# Editing a minibinder against an IS150 InsJ-like protein

The target is the insertion element IS150 protein InsJ-like helix-turn-helix domain-containing protein from Actinomycetota.

Target sequence: MGGFSMTIYDRSVRELACGLFERGLGHRAAAAHLGVPAKAVEKWFLTYRAVGRDALLDMGAHRRYDYETKVAAASAVVDGGMAGPEAMRRFGIASESPLRSWCRLYREGGAAALRPKPKGRPRKASAPATREQELEREVRRLEAQVAYLKKSIALKAELGLLPGSGRRP

Starting binder, the first template: MDKELKKLIKEFLKEAKKLGITDYDKAEFFVEEKLFEYLDENGYDDLEEREDIMYEFDILFDELFDELQ

Co-folded model of the target and the binder:
């Protein structure tokens, strides 16, 4: 009911924003008119400018990008210093978050990291259904970190690199 | 997926708040990084699926951030 501010982020509010953009208003003026935080409307404006009103209004329809597009966009940002919003417009990318995901992968493994993978690899279970499952995964991750740190400390102790590991000053 | 993703983002936003991360840009960065880590740890290797999740994240984050202010 009225416990959500979600009504200001509904499709109907985005439709109003598109009308304002089409009339030539920028994102700050549109945000002021709608009573929506300027940061959110800026995000809508970037989508509108890159790929048009239909993409902004139908945010449930997911876009596909070919390999060349992902590499071109990621390399333009990572290697060429292009701002994310500019890359969105140049390469027709609807949203910054997927672009940042490609950039992260590109930094780690170059263009090869963006290649389509062969089908048949089973994914793990979908997003966690319970808080207990989330906490169990976090515990496993932290246990792995602790194990790594224990190995590092043990190695430093063997090499005499820890405070107090020496026998005498 | 949408309902499951909303739950996950809410948990990461609560974690951000506990750490004193209340600025929109910093909170989005924090939660996005937590989501990347989650996807890596849980075998989301299909790039198209990751793209769909990140697109949904971009849509949902603003709503959920405002809700949890």
């Amino acid at each position: 009911m009225g416990g959500f501010s979600m009504t200001i982020y509904d499709r109907s509010v985005r439709e109003l924003a598109c009308g304002l953009f089409e009339r030539g208003l920028g994102h700050r003026a549109a945000a002021a008119h709608l009573g929506v935080p300027a940061k959110a409307v800026e995000k809508w404006f970037l989508t509108y400018r890159a790929v048009g009103r239909d993409a902004l209004l139908d945010m449930g329809a997911h876009r596909r990008y070919d390999y060349e597009t992902k590499v071109a966009a990621a390399s333009a940002v990572v290697d060429g210093g292009m701002a994310g919003p500019e890359a969105m417009r140049r390469f027709g990318i609807a949203s910054e978050s997927p672009l940042r995901s490609w950039c992260r992968l590109y930094r780690e493994g170059g263009a090869a990291a963006l290649r389509p993978k062969p089908k048949g690899r089973p994914r793990k279970a979908s997003a966690p259904a319970t808080r207990e499952q989330e906490l169990e995964r976090e515990v496993r991750r932290l246990e792995a970190q602790v194990a790594y740190l224990k190995k590092s400390i043990a190695l430093k102790a063997e090499l005499g690199l820890l405070p107090g590991s020496g026998r005498r000053p | 997926m949408d309902k499951e993703l909303k739950k996950l983002i809410k948990e990461f936003l609560k974690e951000a708040k506990k750490l004193g991360i209340t600025d929109y840009d910093k909170a989005e960065f924090f939660v996005e990084e937590k989501l990347f880590e989650y996807l890596d740890e849980n075998g989301y290797d299909d790039l198209e699926e990751r793209e769909d999740i990140m697109y949904e994240f971009d849509i949902l984050f603003d709503e959920l951030f405002d809700e949890l202010q």

Every structure here, and the effect of every edit, comes from prediction rather than measurement.

## Step 1: glutamine in place of Tyr55, phenylalanine in place of Asp66

Is this pair of binder edits deleterious to binding?

Result: No, it is predicted to be advantageous, and it becomes the template. In the binder's third helix, Tyr55 lay against target Met59, His62 and Ser95. Gln55 keeps His62, adds Pro98 and hydrogen-bonds to the Arg63 backbone. Further along, Phe66 trades aspartate's contact with target Tyr9 for Phe4 and Pro37, nonpolar partners suited to a ring. The binder also repositions, and neither edit can take sole credit.

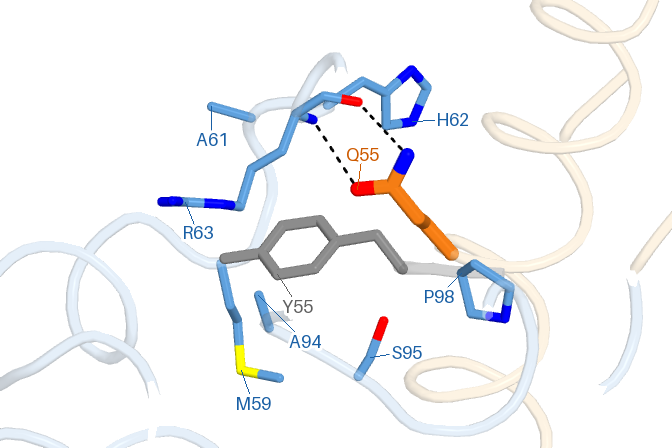
Glutamine in place of Tyr55 near target His62, Arg63 and Pro98, with the old side chain gray, the new one orange and target residues blue. Only one of the repeated predictions is pictured each time, with dashes for its possible hydrogen bonds; the text counts only contacts that most of the models share.

## Step 2: leucine in place of Phe66

Is leucine here an upgrade?

Result: No, a predicted downgrade. Leu66 gives up target Phe4 and Pro37 and only grazes Tyr9, while binder Asp62 and Glu63 each lose a contact. Being nonpolar is apparently not enough; the ring's reach may matter.

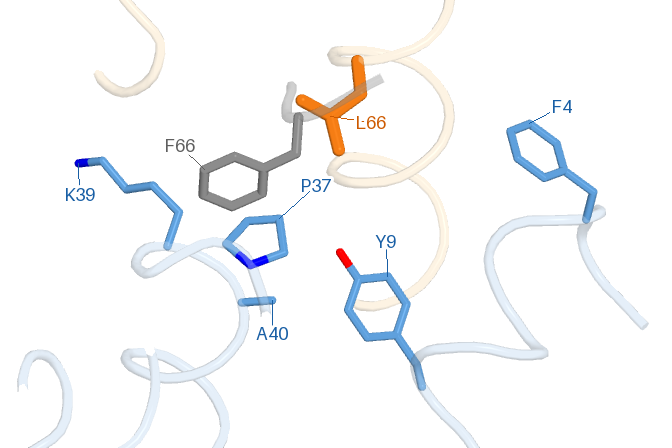
Leucine in place of Phe66, with target Phe4, Tyr9 and Pro37.

## Step 3: tyrosine in place of Phe29 and of Asp46

How do two tyrosines alter the way the binder recognises the target?

Result: Predicted recognition worsens. In the second helix, Tyr29 rests on target Leu155 just as phenylalanine did. Loop residue 46, previously without a steady partner, now meets target Lys117, Pro118 and Lys119. However, binder Glu48 loses its salt bridge to target Arg64, which may outweigh the added packing.

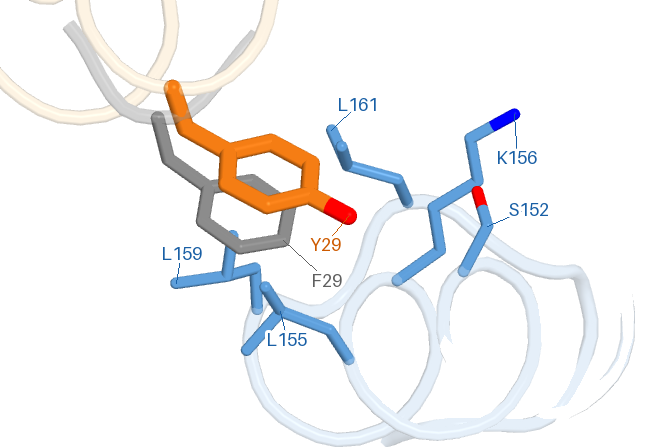
Tyrosine in place of Phe29, with target Ser152, Leu155 and Lys156.

## Step 4: methionine in place of Glu48, asparagine in place of Asp58

Is removing these two charges deleterious?

Result: Yes, the model finds it deleterious. Met48 cannot form glutamate's salt bridge with target Arg64. Asn58 stays by target Lys43 but loses aspartate's hydrogen bonds to Ser95, Glu96 and Ser97, and the binder shifts. Either loss could be responsible.

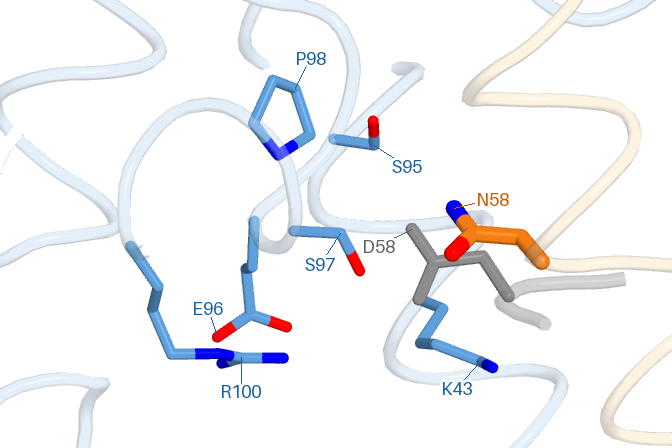
Asparagine in place of Asp58, with target Lys43, Ser95, Glu96 and Ser97.

## Step 5: tryptophan in place of Glu51

Is tryptophan here an upgrade?

Result: No, a large predicted downgrade. In the third helix, Glu51 formed a salt bridge with target Lys70 and a hydrogen bond with Trp102. Trp51 makes neither and lies on another patch, including target Pro85, Met88 and Leu99. The bulky, uncharged ring probably cannot occupy the acid's site, forcing a different binding position.

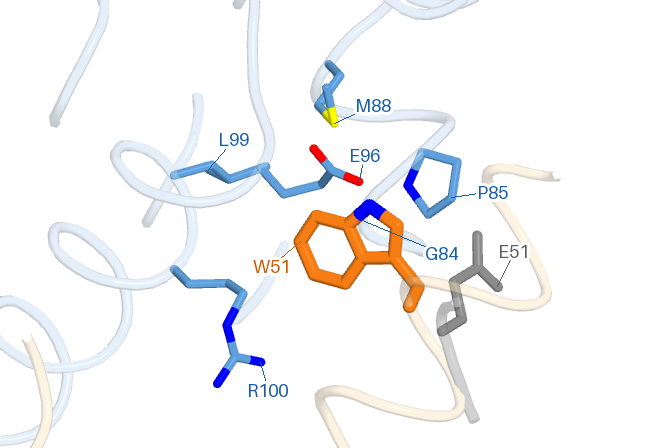
Tryptophan in place of Glu51 near target Pro85, Met88 and Leu99, with the old binder overlaid on the new pose.

## Step 6: phenylalanine in place of Leu47

How does this edit alter recognition?

Result: Recognition worsens in the model. Leu47, at the start of the third helix, rests on target Leu114. Phe47 keeps that partner and adds Arg115 and Pro116, so the contacts alone do not explain the decline.

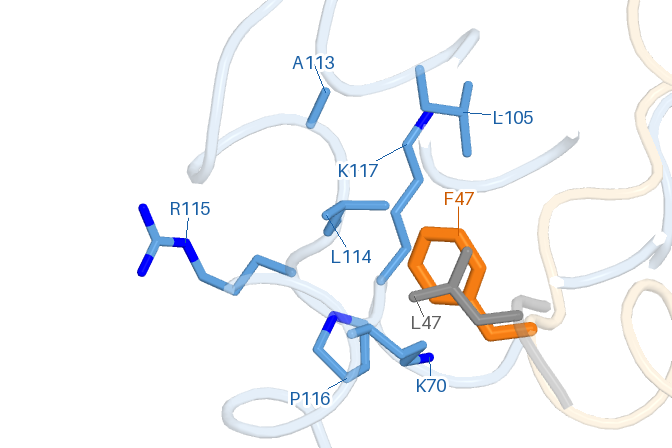
Phenylalanine in place of Leu47 near target Leu114, Arg115 and Pro116, with the old binder overlaid on the new pose.

## Step 7: tyrosine in place of Leu47 and of Ile59

Are these tyrosines deleterious to binding?

Result: Yes, they are predicted to be. Tyr47 spreads beyond target Leu114 to Leu105, Arg115 and Lys117, and hydrogen-bonds to the Ala113 backbone. Tyr59, however, loses isoleucine's hold on target Tyr9 and Met59, and the binder moves. That loss may be the cost, though a ring at 47 also fared poorly alone.

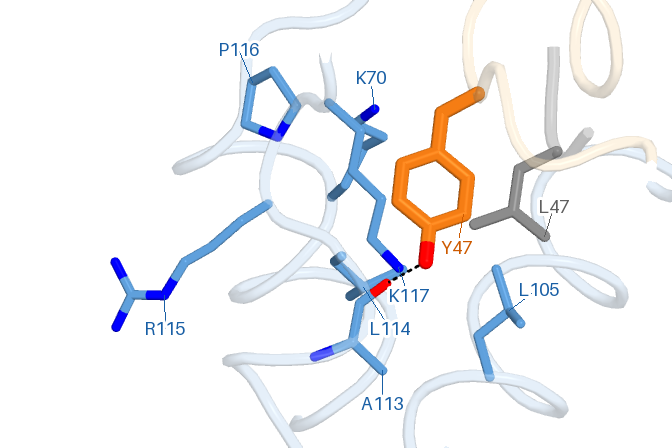
Tyrosine in place of Leu47, with target Leu105, Ala113, Leu114 and Arg115.

## Step 8: aspartate in place of Glu51

Is the shorter acid an upgrade?

Result: Yes, a predicted upgrade, and it joins the template. Asp51 keeps the salt bridge to target Lys70 and the hydrogen bond to Trp102. With the same partners, the contacts give no clear reason for the gain. Perhaps a shorter, less flexible side chain holds the charge in place more easily.

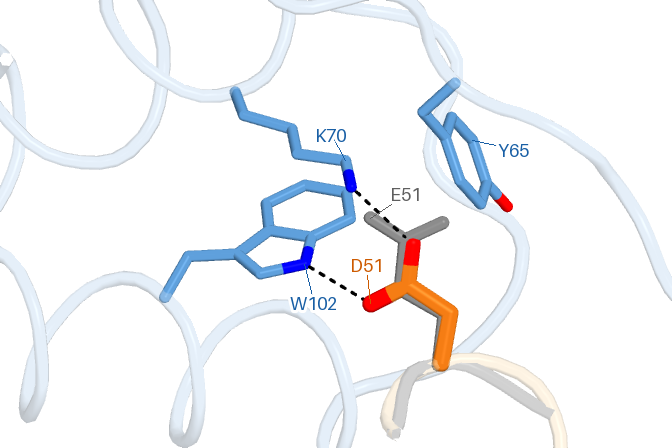
Aspartate in place of Glu51 near target Lys70 and Trp102, with the old binder overlaid on the new pose.

## Step 9: glutamate in place of Asp23, tryptophan in place of Arg50

How does this pair alter recognition?

Result: Computed recognition worsens. Loop residue 23 loses a faint contact with target Arg167. Trp50 removes a positive charge from beside target Arg104, which might seem helpful, but it only brushes Ser101. Binder Asp40 also loses its salt bridge to Arg104, a possible cause.

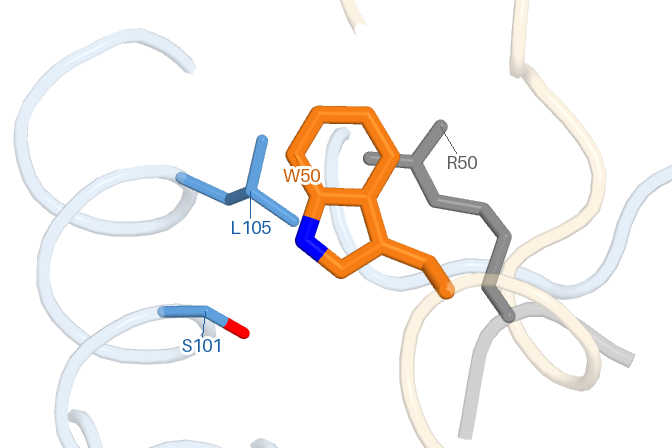
Tryptophan in place of Arg50, with target Ser101 and Leu105.

## Step 10: lysine in place of Arg50, glutamate in place of Asp58

Are these charge-preserving edits deleterious?

Result: No, they are predicted to be neutral, and the template stays. Lys50 leaves target Arg104 and skims Leu105. Glu58 loses the hydrogen bond to target Ser95 but keeps those to Ser97, suggesting that this site accepts either acid.

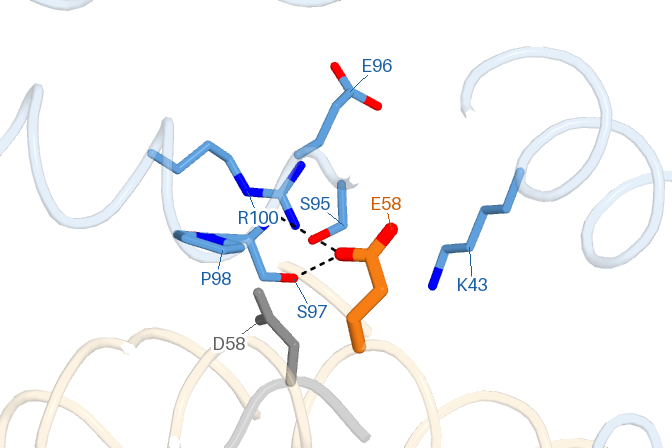
Glutamate in place of Asp58, with target Lys43, Ser95 and Ser97.

## Step 11: glutamine in place of Glu33, aspartate in place of Tyr44

Is this pair an upgrade?

Result: No, more of a sidegrade in the prediction, and it is not kept. Second-helix residue 33 hardly reaches target Arg104 in either form. Loop residue Asp44 gives up tyrosine's contact with target Arg123. Both positions seem peripheral.

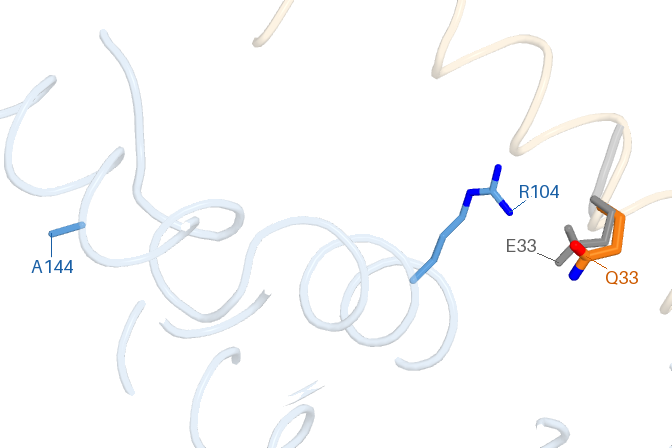
Glutamine in place of Glu33, with target Arg104 and Ala144.

## Step 12: leucine in place of Phe29, aspartate in place of Glu48

How do these smaller side chains alter recognition?

Result: Predicted recognition is essentially unchanged, so the template stands. Residue 29 moves from target Lys151 to Arg100. Asp48 preserves the salt bridge with target Arg64, so charge may matter more than length there.

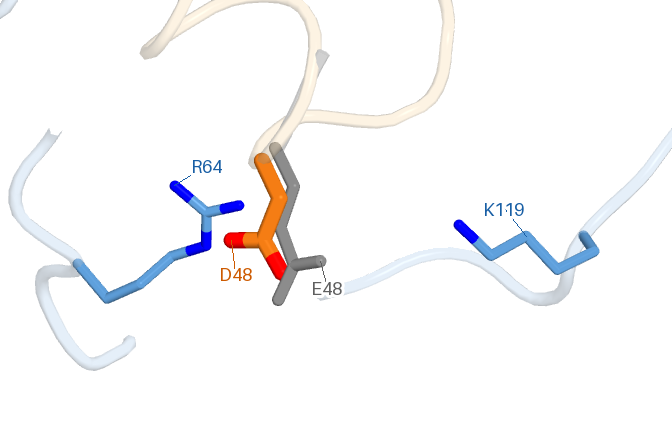
Aspartate in place of Glu48, with target Arg64 and Lys119.

## Step 13: valine in place of Leu47

Is valine deleterious to binding?

Result: No, it is computed to be neutral and is left out. Val47 still meets target Leu114 and adds Lys70. This site appears to prefer aliphatic side chains to rings. Binder Glu48 loses target Arg64 without a net penalty, so that salt bridge is evidently not indispensable.

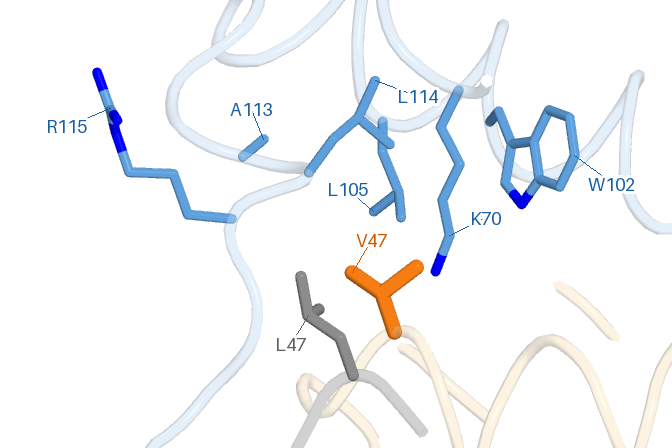
Valine in place of Leu47, with target Lys70 and Leu114.

## Step 14: valine in place of Ile9, leucine in place of Met54

Is this pair an upgrade?

Result: Yes, a predicted upgrade, and both edits enter the template. First-helix residue 9 has no lasting target contact before or after. Leu54 sits against target Ser97 and Pro98 as methionine did, perhaps more snugly. Elsewhere, binder Phe29 and Glu32 pick up target Arg168. The gain cannot be assigned to either edit alone.

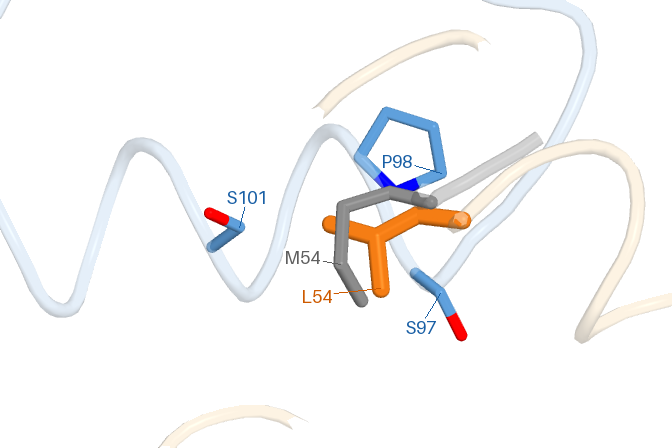
Leucine in place of Met54, with target Ser97, Pro98 and Ser101.

## Step 15: lysine in place of Phe66

How does lysine here alter recognition?

Result: Modelled recognition worsens. Lys66 leaves target Pro37 for Met6, and as the binder shifts, its Glu28 loses a salt bridge to target Arg100. Like leucine, lysine seems a poor substitute for a flat ring against proline.

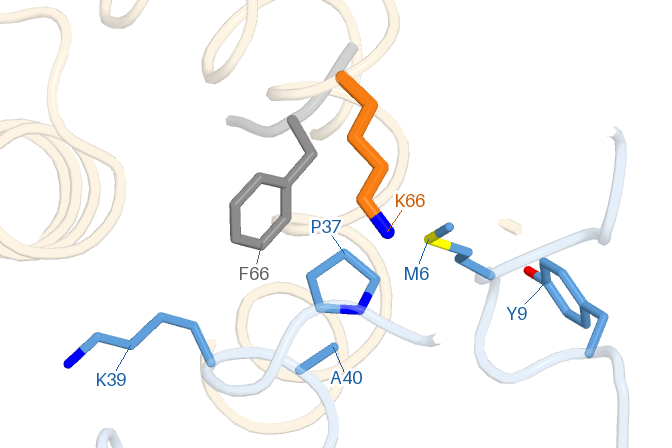
Lysine in place of Phe66, with target Met6, Tyr9 and Pro37.

## Step 16: histidine in place of Phe30, aspartate in place of Phe61

Is replacing these phenylalanines deleterious?

Result: Yes, it is predicted to be deleterious, and the template stays. Residue 30 has no steady target partner either way. Asp61 turns a glancing contact with target Lys43 into a salt bridge, but binder Tyr24 loses its hydrogen bond to that lysine as the binder moves. The two rings may have been supporting the binder's own fold.

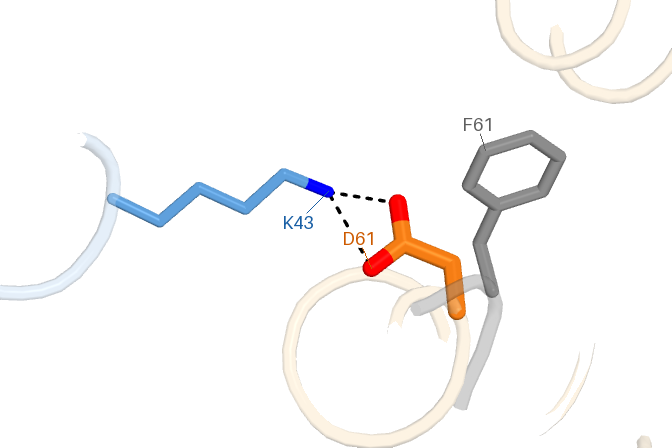
Aspartate in place of Phe61 near target Lys43, with the old binder overlaid on the new pose.

## What this target wants

The best design comes from step 14 and carries Val9, Asp51, Leu54, Gln55 and Phe66. It is predicted to bind far better than the starting binder, with a confidently modelled interface.

Final sequence: MDKELKKLVKEFLKEAKKLGITDYDKAEFFVEEKLFEYLDENGYDDLEERDDILQEFDILFDELFFELQ

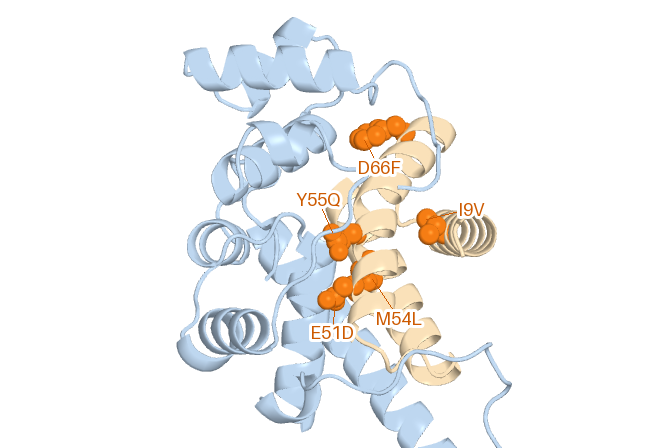
The final complex, with the target pale blue, the binder pale orange and side chains that differ from the start as orange spheres.

The predictions favor acidic second and third helices facing this positively charged target. The clearest preference is aspartate at binder position 51, against target Lys70 and Trp102. Either acid seems acceptable at 48, by target Arg64, and at 58, by Ser97. Binder Asp25, Glu28, Glu32, Asp40 and Asp62, never edited, make further salt bridges with target Lys39, Lys43, Arg100 and Arg104.

Around these charges, the predictions favor phenylalanine at 66 against target Pro37, and leucine or valine at 47 against Leu114. Leucine at 54 and glutamine at 55, beside target Pro98, belong to the best design, though each arrived with another edit.

They disfavor tryptophan at 51 most strongly, along with rings at 47 and leucine or lysine at 66. Paired edits also caution against neutralising 48 and 58 together, or making both 30 and 61 polar. Extra contacts alone are no guarantee of better predicted binding.